The target is a MazG-like family protein from Bacillota, and the binder is an 87-residue minibinder.

Target sequence: MEVLLPKSVIDELDKAVCYILTSAKSYVDEPRSYVPMRLLESASIILDILSIYDNKYLWLNEEINRIKLLPLESEAEYLREIDIILTRLIESY
Starting binder, the first baseline: NSLSKSKKKKVAKFVKDNPDDVGGMIFDDFLDALKDNGIDLSDDDKAALRAIWRQALKAAYKRPPQPASSGKQKKKFVDKFIEFLEQ

The predicted pose of the binder on its target:
Amino acid sequence: MEVLLPKSVIDELDKAVCYILTSAKSYVDEPRSYVPMRLLESASIILDILSIYDNKYLWLNEEINRIKLLPLESEAEYLREIDIILTRLIESY
Amino acid sequence: NSLSKSKKKKVAKFVKDNPDDVGGMIFDDFLDALKDNGIDLSDDDKAALRAIWRQALKAAYKRPPQPASSGKQKKKFVDKFIEFLEQ
């Protein structure tokens, strides 16, 4: 049977799943402000993988990495920045 | 010079006295906590302190191969914030 994904990509997806599950467990013991940071890091891990195959994800990954620590600095600035990113993403479809 | 040595010492003492509380704050709430404890900061002071906070966050929350324990990352953040503040 031909596997549609290379083993190296499957291994990277396994690491992404581990990060997400560990973050979901850590939620109980973390400040609430860490939740968006962990979610953005999770998205960036997946976008690193997607960017191997398609350059259209590079800008999104760059923007997410630029803002991923903002939830720990200012909620208002984070919400403005993520709204801009989401608007651009939706418009790119 | 936007953050004097005197203010750096006051901020560092507050953080050292309250590491678990500070490690759980966002920066905006940290500024409110400093004000509530008699540490008045100008806008230039706040900007300088935010840059140090951001630098400490980046040092503590690097993407590891596996997520680190949140307690270890929080402790590392607080330790790095004090370190960079006192440089």

Every structure and outcome here was computed, not measured: each effect comes from comparing how a structure prediction model rated the interfaces of two designs.

The first trial combined three substitutions in the binder: G23→W in helix 2, and W53→R and R54→N in helix 4. In the baseline, the backbone of G23 hydrogen-bonded to the target's Y34, the W53 side chain hydrogen-bonded to the backbone of the target's L72, and R54 lay against the target's E73 and formed a salt bridge with it. Measured against the baseline, the triple variant was predicted to be equivalent, so the baseline stayed. The binder settled in a different pose, in which W23 hydrogen-bonded to the backbone of the target's D29 and sat against P31, R53 only grazed S33, and N54 took over the hydrogen bond to the L72 backbone. The new contacts probably made up for the lost salt bridge, though the shifted pose prevents any residue-by-residue accounting.

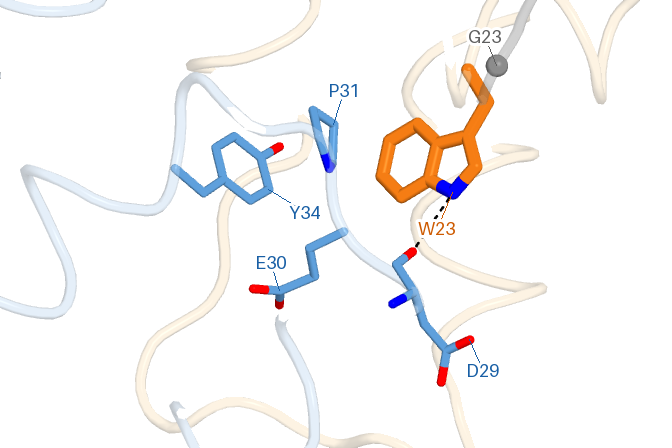
G23→W near the target's D29, E30, P31 and Y34, with the old side chain gray, the new one orange and the target's residues blue; the old binder is laid onto the new pose. Each close-up shows one of several predicted models, with close polar atoms joined by dashes; the text counts only contacts that most of the models share.

The second trial was a single substitution in helix 5, K74→R. K74 had made only slight contact with the target's Y34. In terms of binding the target, K74→R presumably makes the binder superior to the baseline, and it was carried forward. R74 hydrogen-bonded to the backbone of the target's D29 and packed against P31 and Y34. Elsewhere, the binder's P67 reached C18 and its S70 hydrogen-bonded to E30. Both side chains are positively charged, so the likely advantage of arginine is its larger head group, which can form more hydrogen bonds.

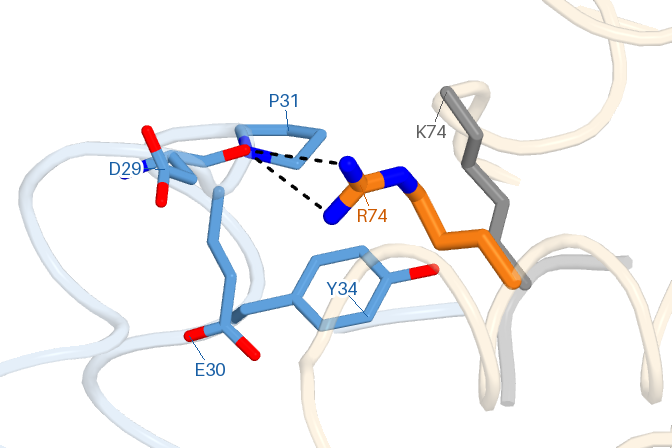
K74→R near the target's D29, E30, P31 and Y34.

The third trial placed a charge in the middle of helix 4, with L57→R. L57 had nestled against two leucines of the target, L69 and L72. The model suggests that L57→R severely hinders recognition of the target, and the baseline was kept. The prediction no longer settled on a reliable placement for the binder, so there are no new contacts to read. The probable reason is that a charged side chain is a poor partner for two greasy ones.

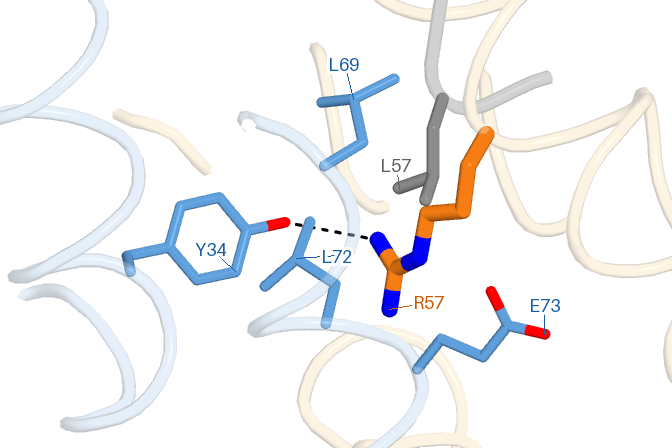
L57→R near the target's Y34, L69, L72 and E73.

The fourth trial made a conservative change in the loop after helix 4, R63→K. R63 was among the busiest residues of the binder: it formed salt bridges with the target's E41 and D48, hydrogen-bonded to S44 and lay against E41 and I45, despite having the like-charged K68 close by. The predicted effect on affinity was detrimental, and R63 stayed. Again no dependable pose emerged. Lysine keeps the positive charge but has fewer hydrogen-bonding groups, so it probably cannot serve so many partners at once.

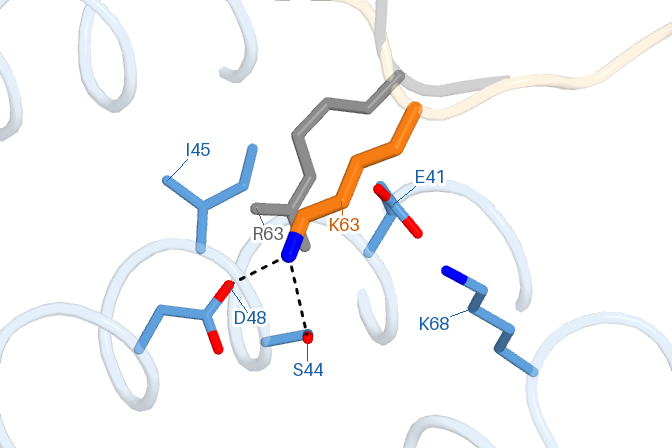
R63→K near the target's E41, S44, I45, D48 and K68.

The fifth trial returned to helix 4 with R54→P, replacing the residue that paired with the target's E73. The variant is thought to leave this binder less able to bind the target, and it was dropped. P54 still rested against E73, but the salt bridge was gone. So was the one between the binder's R50 and E73, along with the contact between L57 and the target's L69. The binder's P67 moved from C18 to Y19 and S23. The lost charge at position 54 is a likely part of the cause, since proline offers E73 nothing to pair with.

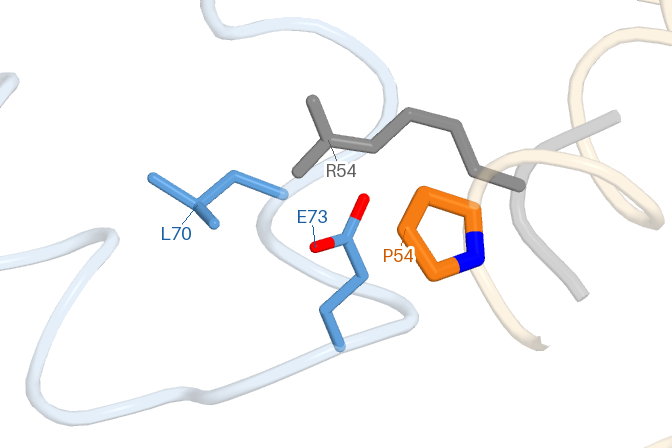
R54→P near the target's L70 and E73.

The sixth trial joined M25→D in the loop before helix 3, K58→R in helix 4 and R63→E in the loop that follows. M25 had brushed the target's L72 and K58 its L69, while R63 held its salt bridges with E41 and D48. Against the baseline, the triple variant was predicted to be far worse, and it was discarded. None of the three new residues could be placed with confidence. A glutamate at position 63 would face acidic residues of the target and probably be repelled, but the trial cannot separate that from the other two changes.

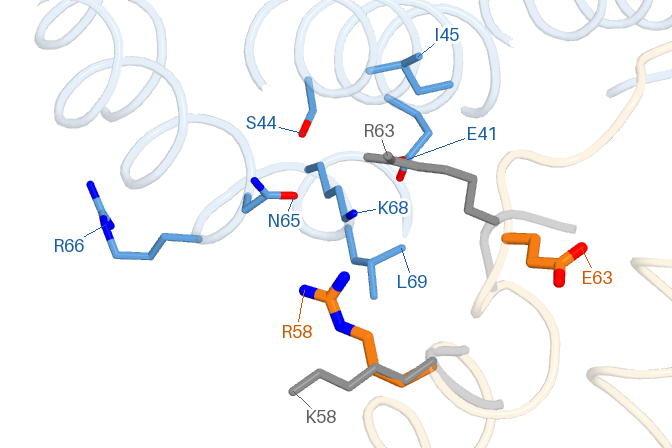
R63→E and K58→R near the target's E41, S44, I45, N65, R66, K68 and L69, with the variant laid onto the earlier design's pose.

The seventh trial combined K9→R in helix 1, G23→L in helix 2 and Y61→N in the loop after helix 4. K9 had no steady contact with the target. The backbone of G23 hydrogen-bonded to the target's Y34, and Y61 hydrogen-bonded to Y34 while packing against Y34, M37 and L72. In terms of binding the target, the three together presumably make the binder superior to the baseline, and all were carried forward. Yet R9 still touched nothing steadily, L23 just grazed P31, and N61 made only light contact with Y34, M37 and R38. The contacts listed do not explain the gain, and no single substitution can be credited.

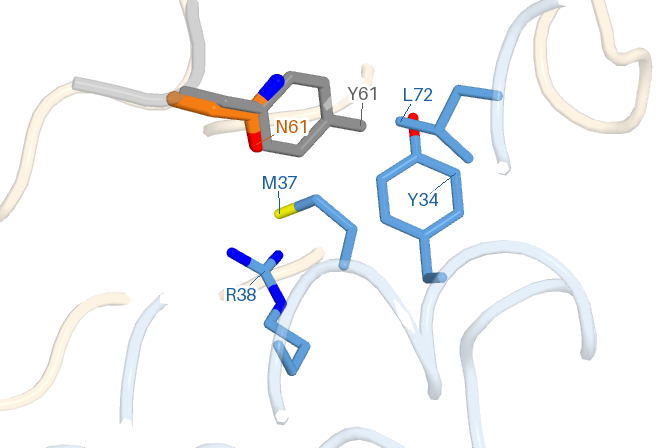
Y61→N near the target's Y34, M37, R38 and L72.

The eighth trial put threonine at two greasy positions, I26→T in the loop before helix 3 and L57→T in helix 4. I26 covered the target's L72 and E73, and L57 covered L69 and L72. The model suggests that this pair strongly hinders recognition of the target, so the baseline held. Both threonines stayed beside the same target residues, and the backbone of F27 even gained a hydrogen bond to the backbone of E73. Threonine is smaller and more polar than either original, so the nonpolar contact was probably weaker even where it survived.

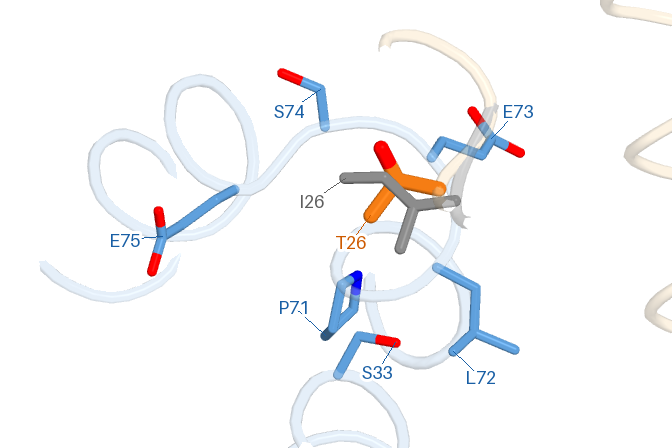
I26→T near the target's S33, P71, L72, E73, S74 and E75.

The ninth trial tested K58→Y in helix 4 with N61→L in the following loop. K58 packed against the target's L69, while N61 lightly touched Y34, M37 and R38. The predicted effect on affinity was detrimental, and neither substitution was kept. Y58 made less of L69 than the lysine had, whereas L61 gained a firmer contact with Y34. The binder's R63 lost its hydrogen bond to S44, which may account for some of the decline, though the two substitutions cannot be told apart.

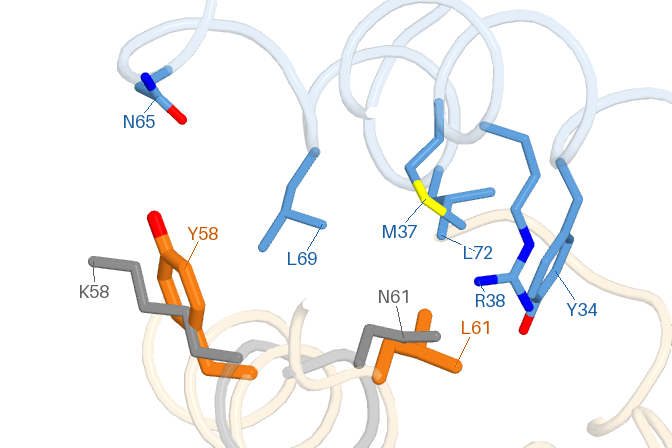
N61→L and K58→Y near the target's Y34, M37, R38, N65, L69 and L72.

The tenth trial paired L23→G in helix 2 with D28→Y at the start of helix 3. L23 only brushed the target's P31. D28 was more engaged, with a backbone-to-backbone hydrogen bond to E73 and both a hydrogen bond and close packing at S74. The double variant is thought to leave this binder far less able to bind the target, and it was set aside. Y28 kept the backbone bond and the packing but lost the hydrogen bond to S74, while G23 touched Y34 slightly and N61 packed against M37. Replacing a small acidic group with a bulky aromatic one is a plausible cause, although L23→G may have contributed.

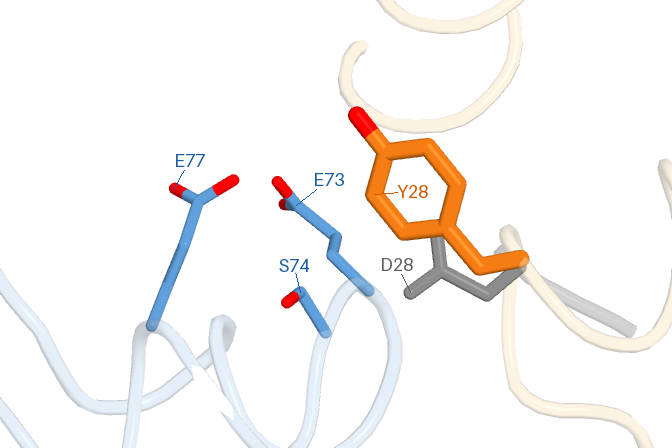
D28→Y near the target's E73, S74 and E77.

The eleventh trial made two acidic substitutions, D29→E in helix 3 and K58→E in helix 4. D29 had no steady contact with the target, and K58 lay against L69. Against the baseline, the pair was predicted to be better, and both were carried forward. E29 still touched nothing steadily, and E58 occupied the same place beside L69. The contacts therefore barely distinguish the designs. One possibility is that a negative charge at position 58 suits the neighborhood of the target's basic K68, next to L69 in the chain.

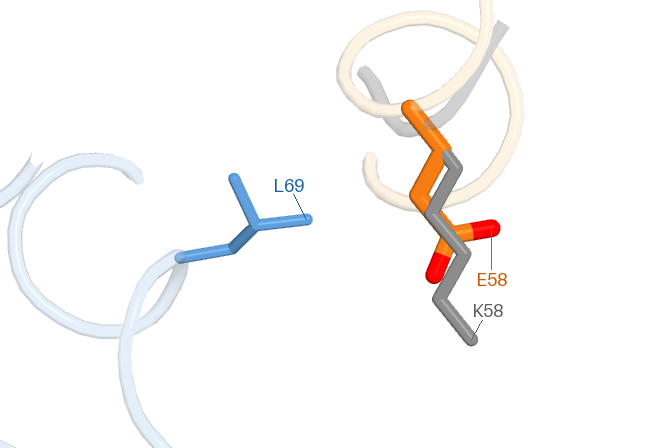
K58→E near the target's L69.

The twelfth trial combined F27→N at the start of helix 3 with A68→G in the loop before helix 5. F27 formed a backbone-to-backbone hydrogen bond with the target's L72 and packed against E73, and A68 lightly touched T22. In terms of binding the target, the pair presumably makes the binder far inferior to the baseline, which remained in place. N27 kept its packing and had backbone bonds to both L72 and E73, while G68 lost its slight contact. The binder's R50 also lost its salt bridge with E77. Asparagine lacks the bulk and aromatic ring of phenylalanine, which probably matters here, but A68→G leaves some doubt.

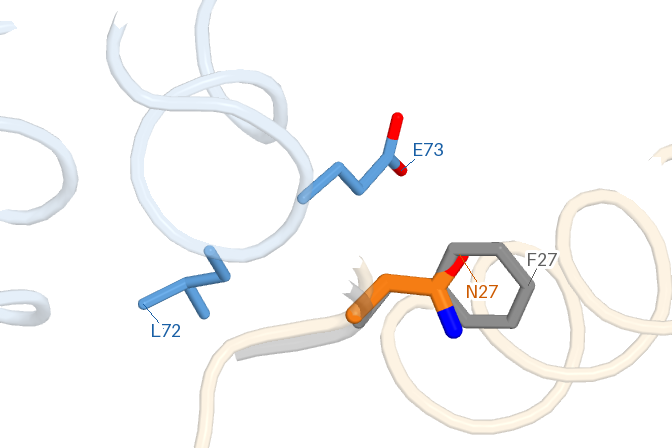
F27→N near the target's L72 and E73.

The thirteenth trial changed three contact residues: I26→V in the loop before helix 3, R54→E in helix 4 and R74→F in helix 5. I26 packed against the target's L72 and E73, R54 formed its salt bridge with E73, and R74 hydrogen-bonded to the backbone of D29 beside P31 and Y34. The model suggests that the combination severely hinders recognition of the target, and it was rejected. No trustworthy pose remained. E54 would set like charges against each other at E73, a probable contributor, but the trial does not isolate it.

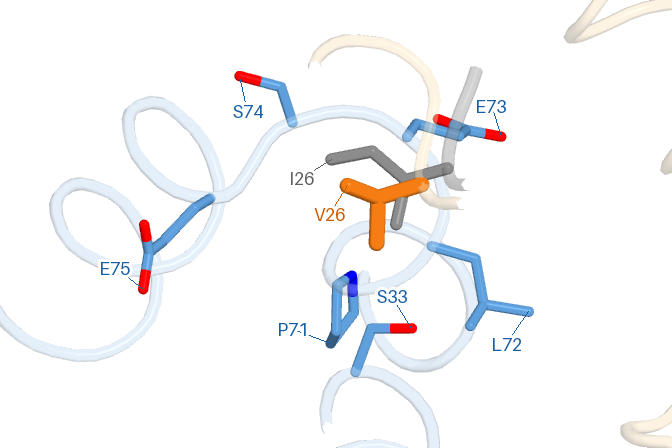
I26→V near the target's S33, P71, L72, E73, S74 and E75.

The fourteenth trial took I26→V alone, again replacing the isoleucine that packed against the target's L72 and E73. The predicted effect on affinity was detrimental, though less drastic than for the preceding triple variant, and I26 was retained. V26 kept contact with both target residues. Valine is slightly smaller, so it probably fills the space beside L72 less well.

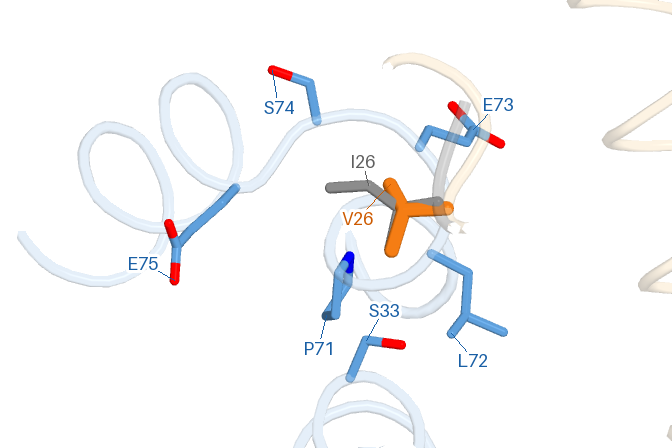
I26→V as a single substitution near the target's S33, P71, L72, E73, S74 and E75.

The fifteenth trial made R54→N by itself in helix 4, where the arginine packed against the target's E73 and formed a salt bridge with it. The variant is thought to leave this binder far less able to bind the target, so R54 remained. The binder could not be placed reliably. Asparagine is shorter and uncharged, so it probably cannot replace the pairing with E73. The same substitution had been tolerated in the first trial, but only alongside two others and in a different pose.

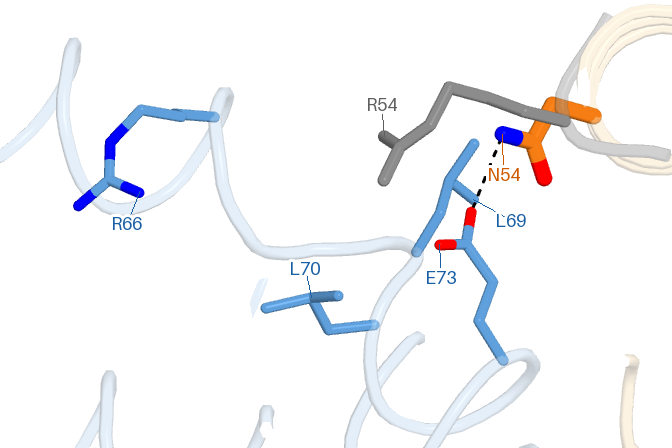
R54→N near the target's R66, L69, L70 and E73.

The sixteenth trial was K62→P, in the loop between helices 4 and 5. K62 had no steady contact with the target. Against the baseline, K62→P was predicted to be better, and it was carried forward. P62 did not touch the target either, but the neighboring P65 now packed against Y19, E41 and I45. In exchange, E58 lost its contact with L69 and R63 its packing against I45. Proline is more rigid than lysine, so the benefit may come from how it shapes the loop.

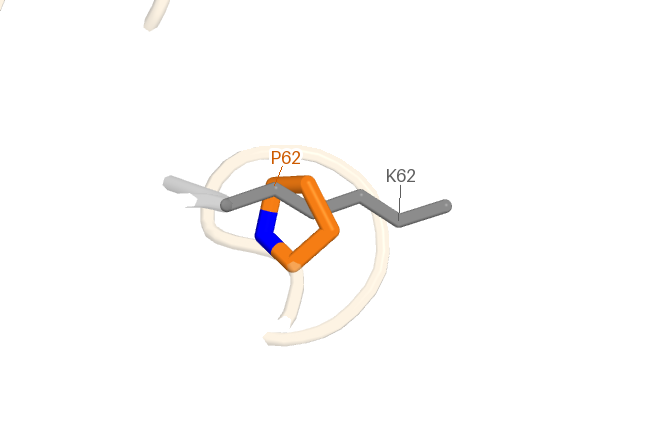
K62→P in the binder's loop, with no target residue close enough to be drawn.

The seventeenth trial changed the same loop twice, with P64→N and Q66→P. P64 had no steady contact with the target, and Q66 only skimmed Y19. In terms of binding the target, the pair presumably makes the binder superior to the baseline, and both were adopted. P66 packed against Y19 and T22, E58 regained L69, and N61 packed against M37 and hydrogen-bonded to R38. The contacts P65 had gained were lost again. Proline's compact nonpolar ring probably suits Y19 better than glutamine's polar side chain, though P64→N may share the credit.

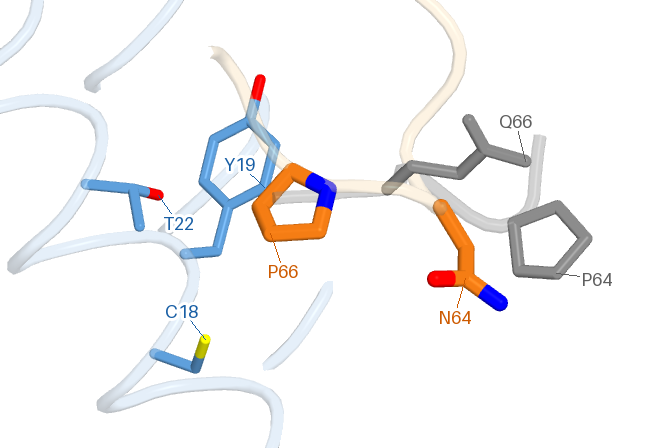
Q66→P and P64→N near the target's C18, Y19 and T22.

That design was the best of the run, predicted to be far better than the start. It carries K9→R, G23→L, D29→E, K58→E, Y61→N, K62→P, P64→N, Q66→P and K74→R.

Final binder: NSLSKSKKRKVAKFVKDNPDDVLGMIFDEFLDALKDNGIDLSDDDKAALRAIWRQALEAANPRNPPPASSGKQRKKFVDKFIEFLEQ

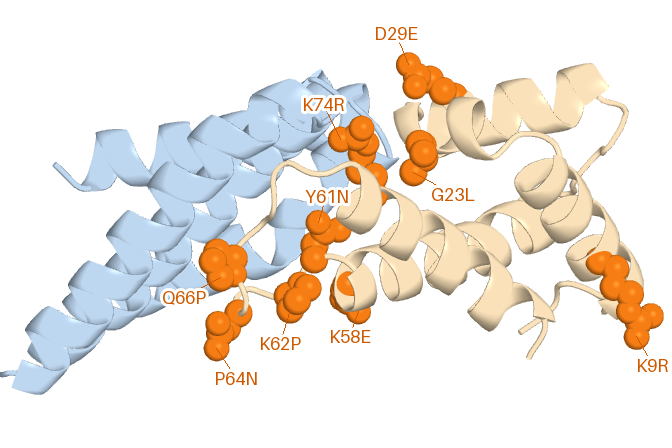
The whole final complex, with the target pale blue, the binder pale orange and the side chains that differ from the start shown as orange spheres.

For this target, the predictions favor a binder that matches greasy surface with greasy side chains and acidic surface with arginine. Beside the target's L69 and L72, position 57 favors leucine: arginine there was strongly disfavored, and threonine fared badly alongside a second change. Position 26, against L72 and E73, favors isoleucine, with even valine a step down. Phenylalanine at 27 and aspartate at 28 also appear worth keeping, though each was tested only with a partner substitution.

Arginine is favored at 63, where it serves E41, S44 and D48 together and where lysine fell short. It is also favored at 54, opposite E73, where proline and asparagine each lost ground when tried alone in the established pose. At 74, arginine was preferred to lysine for reaching D29 and P31. Acidic side chains at 54 or 63 are best avoided, since they would face acidic residues of the target, although both were tried only in combinations.

Position 58 seems to accept glutamate beside L69, and the loop from 62 to 66 seems to benefit from proline at 62 and 66, the latter against Y19 and T22. The evidence for 58 and 66 comes from paired changes, so those two preferences are less certain. Contacts alone are also an imperfect guide: replacing Y61 gave up several of them in a trial that still came out ahead.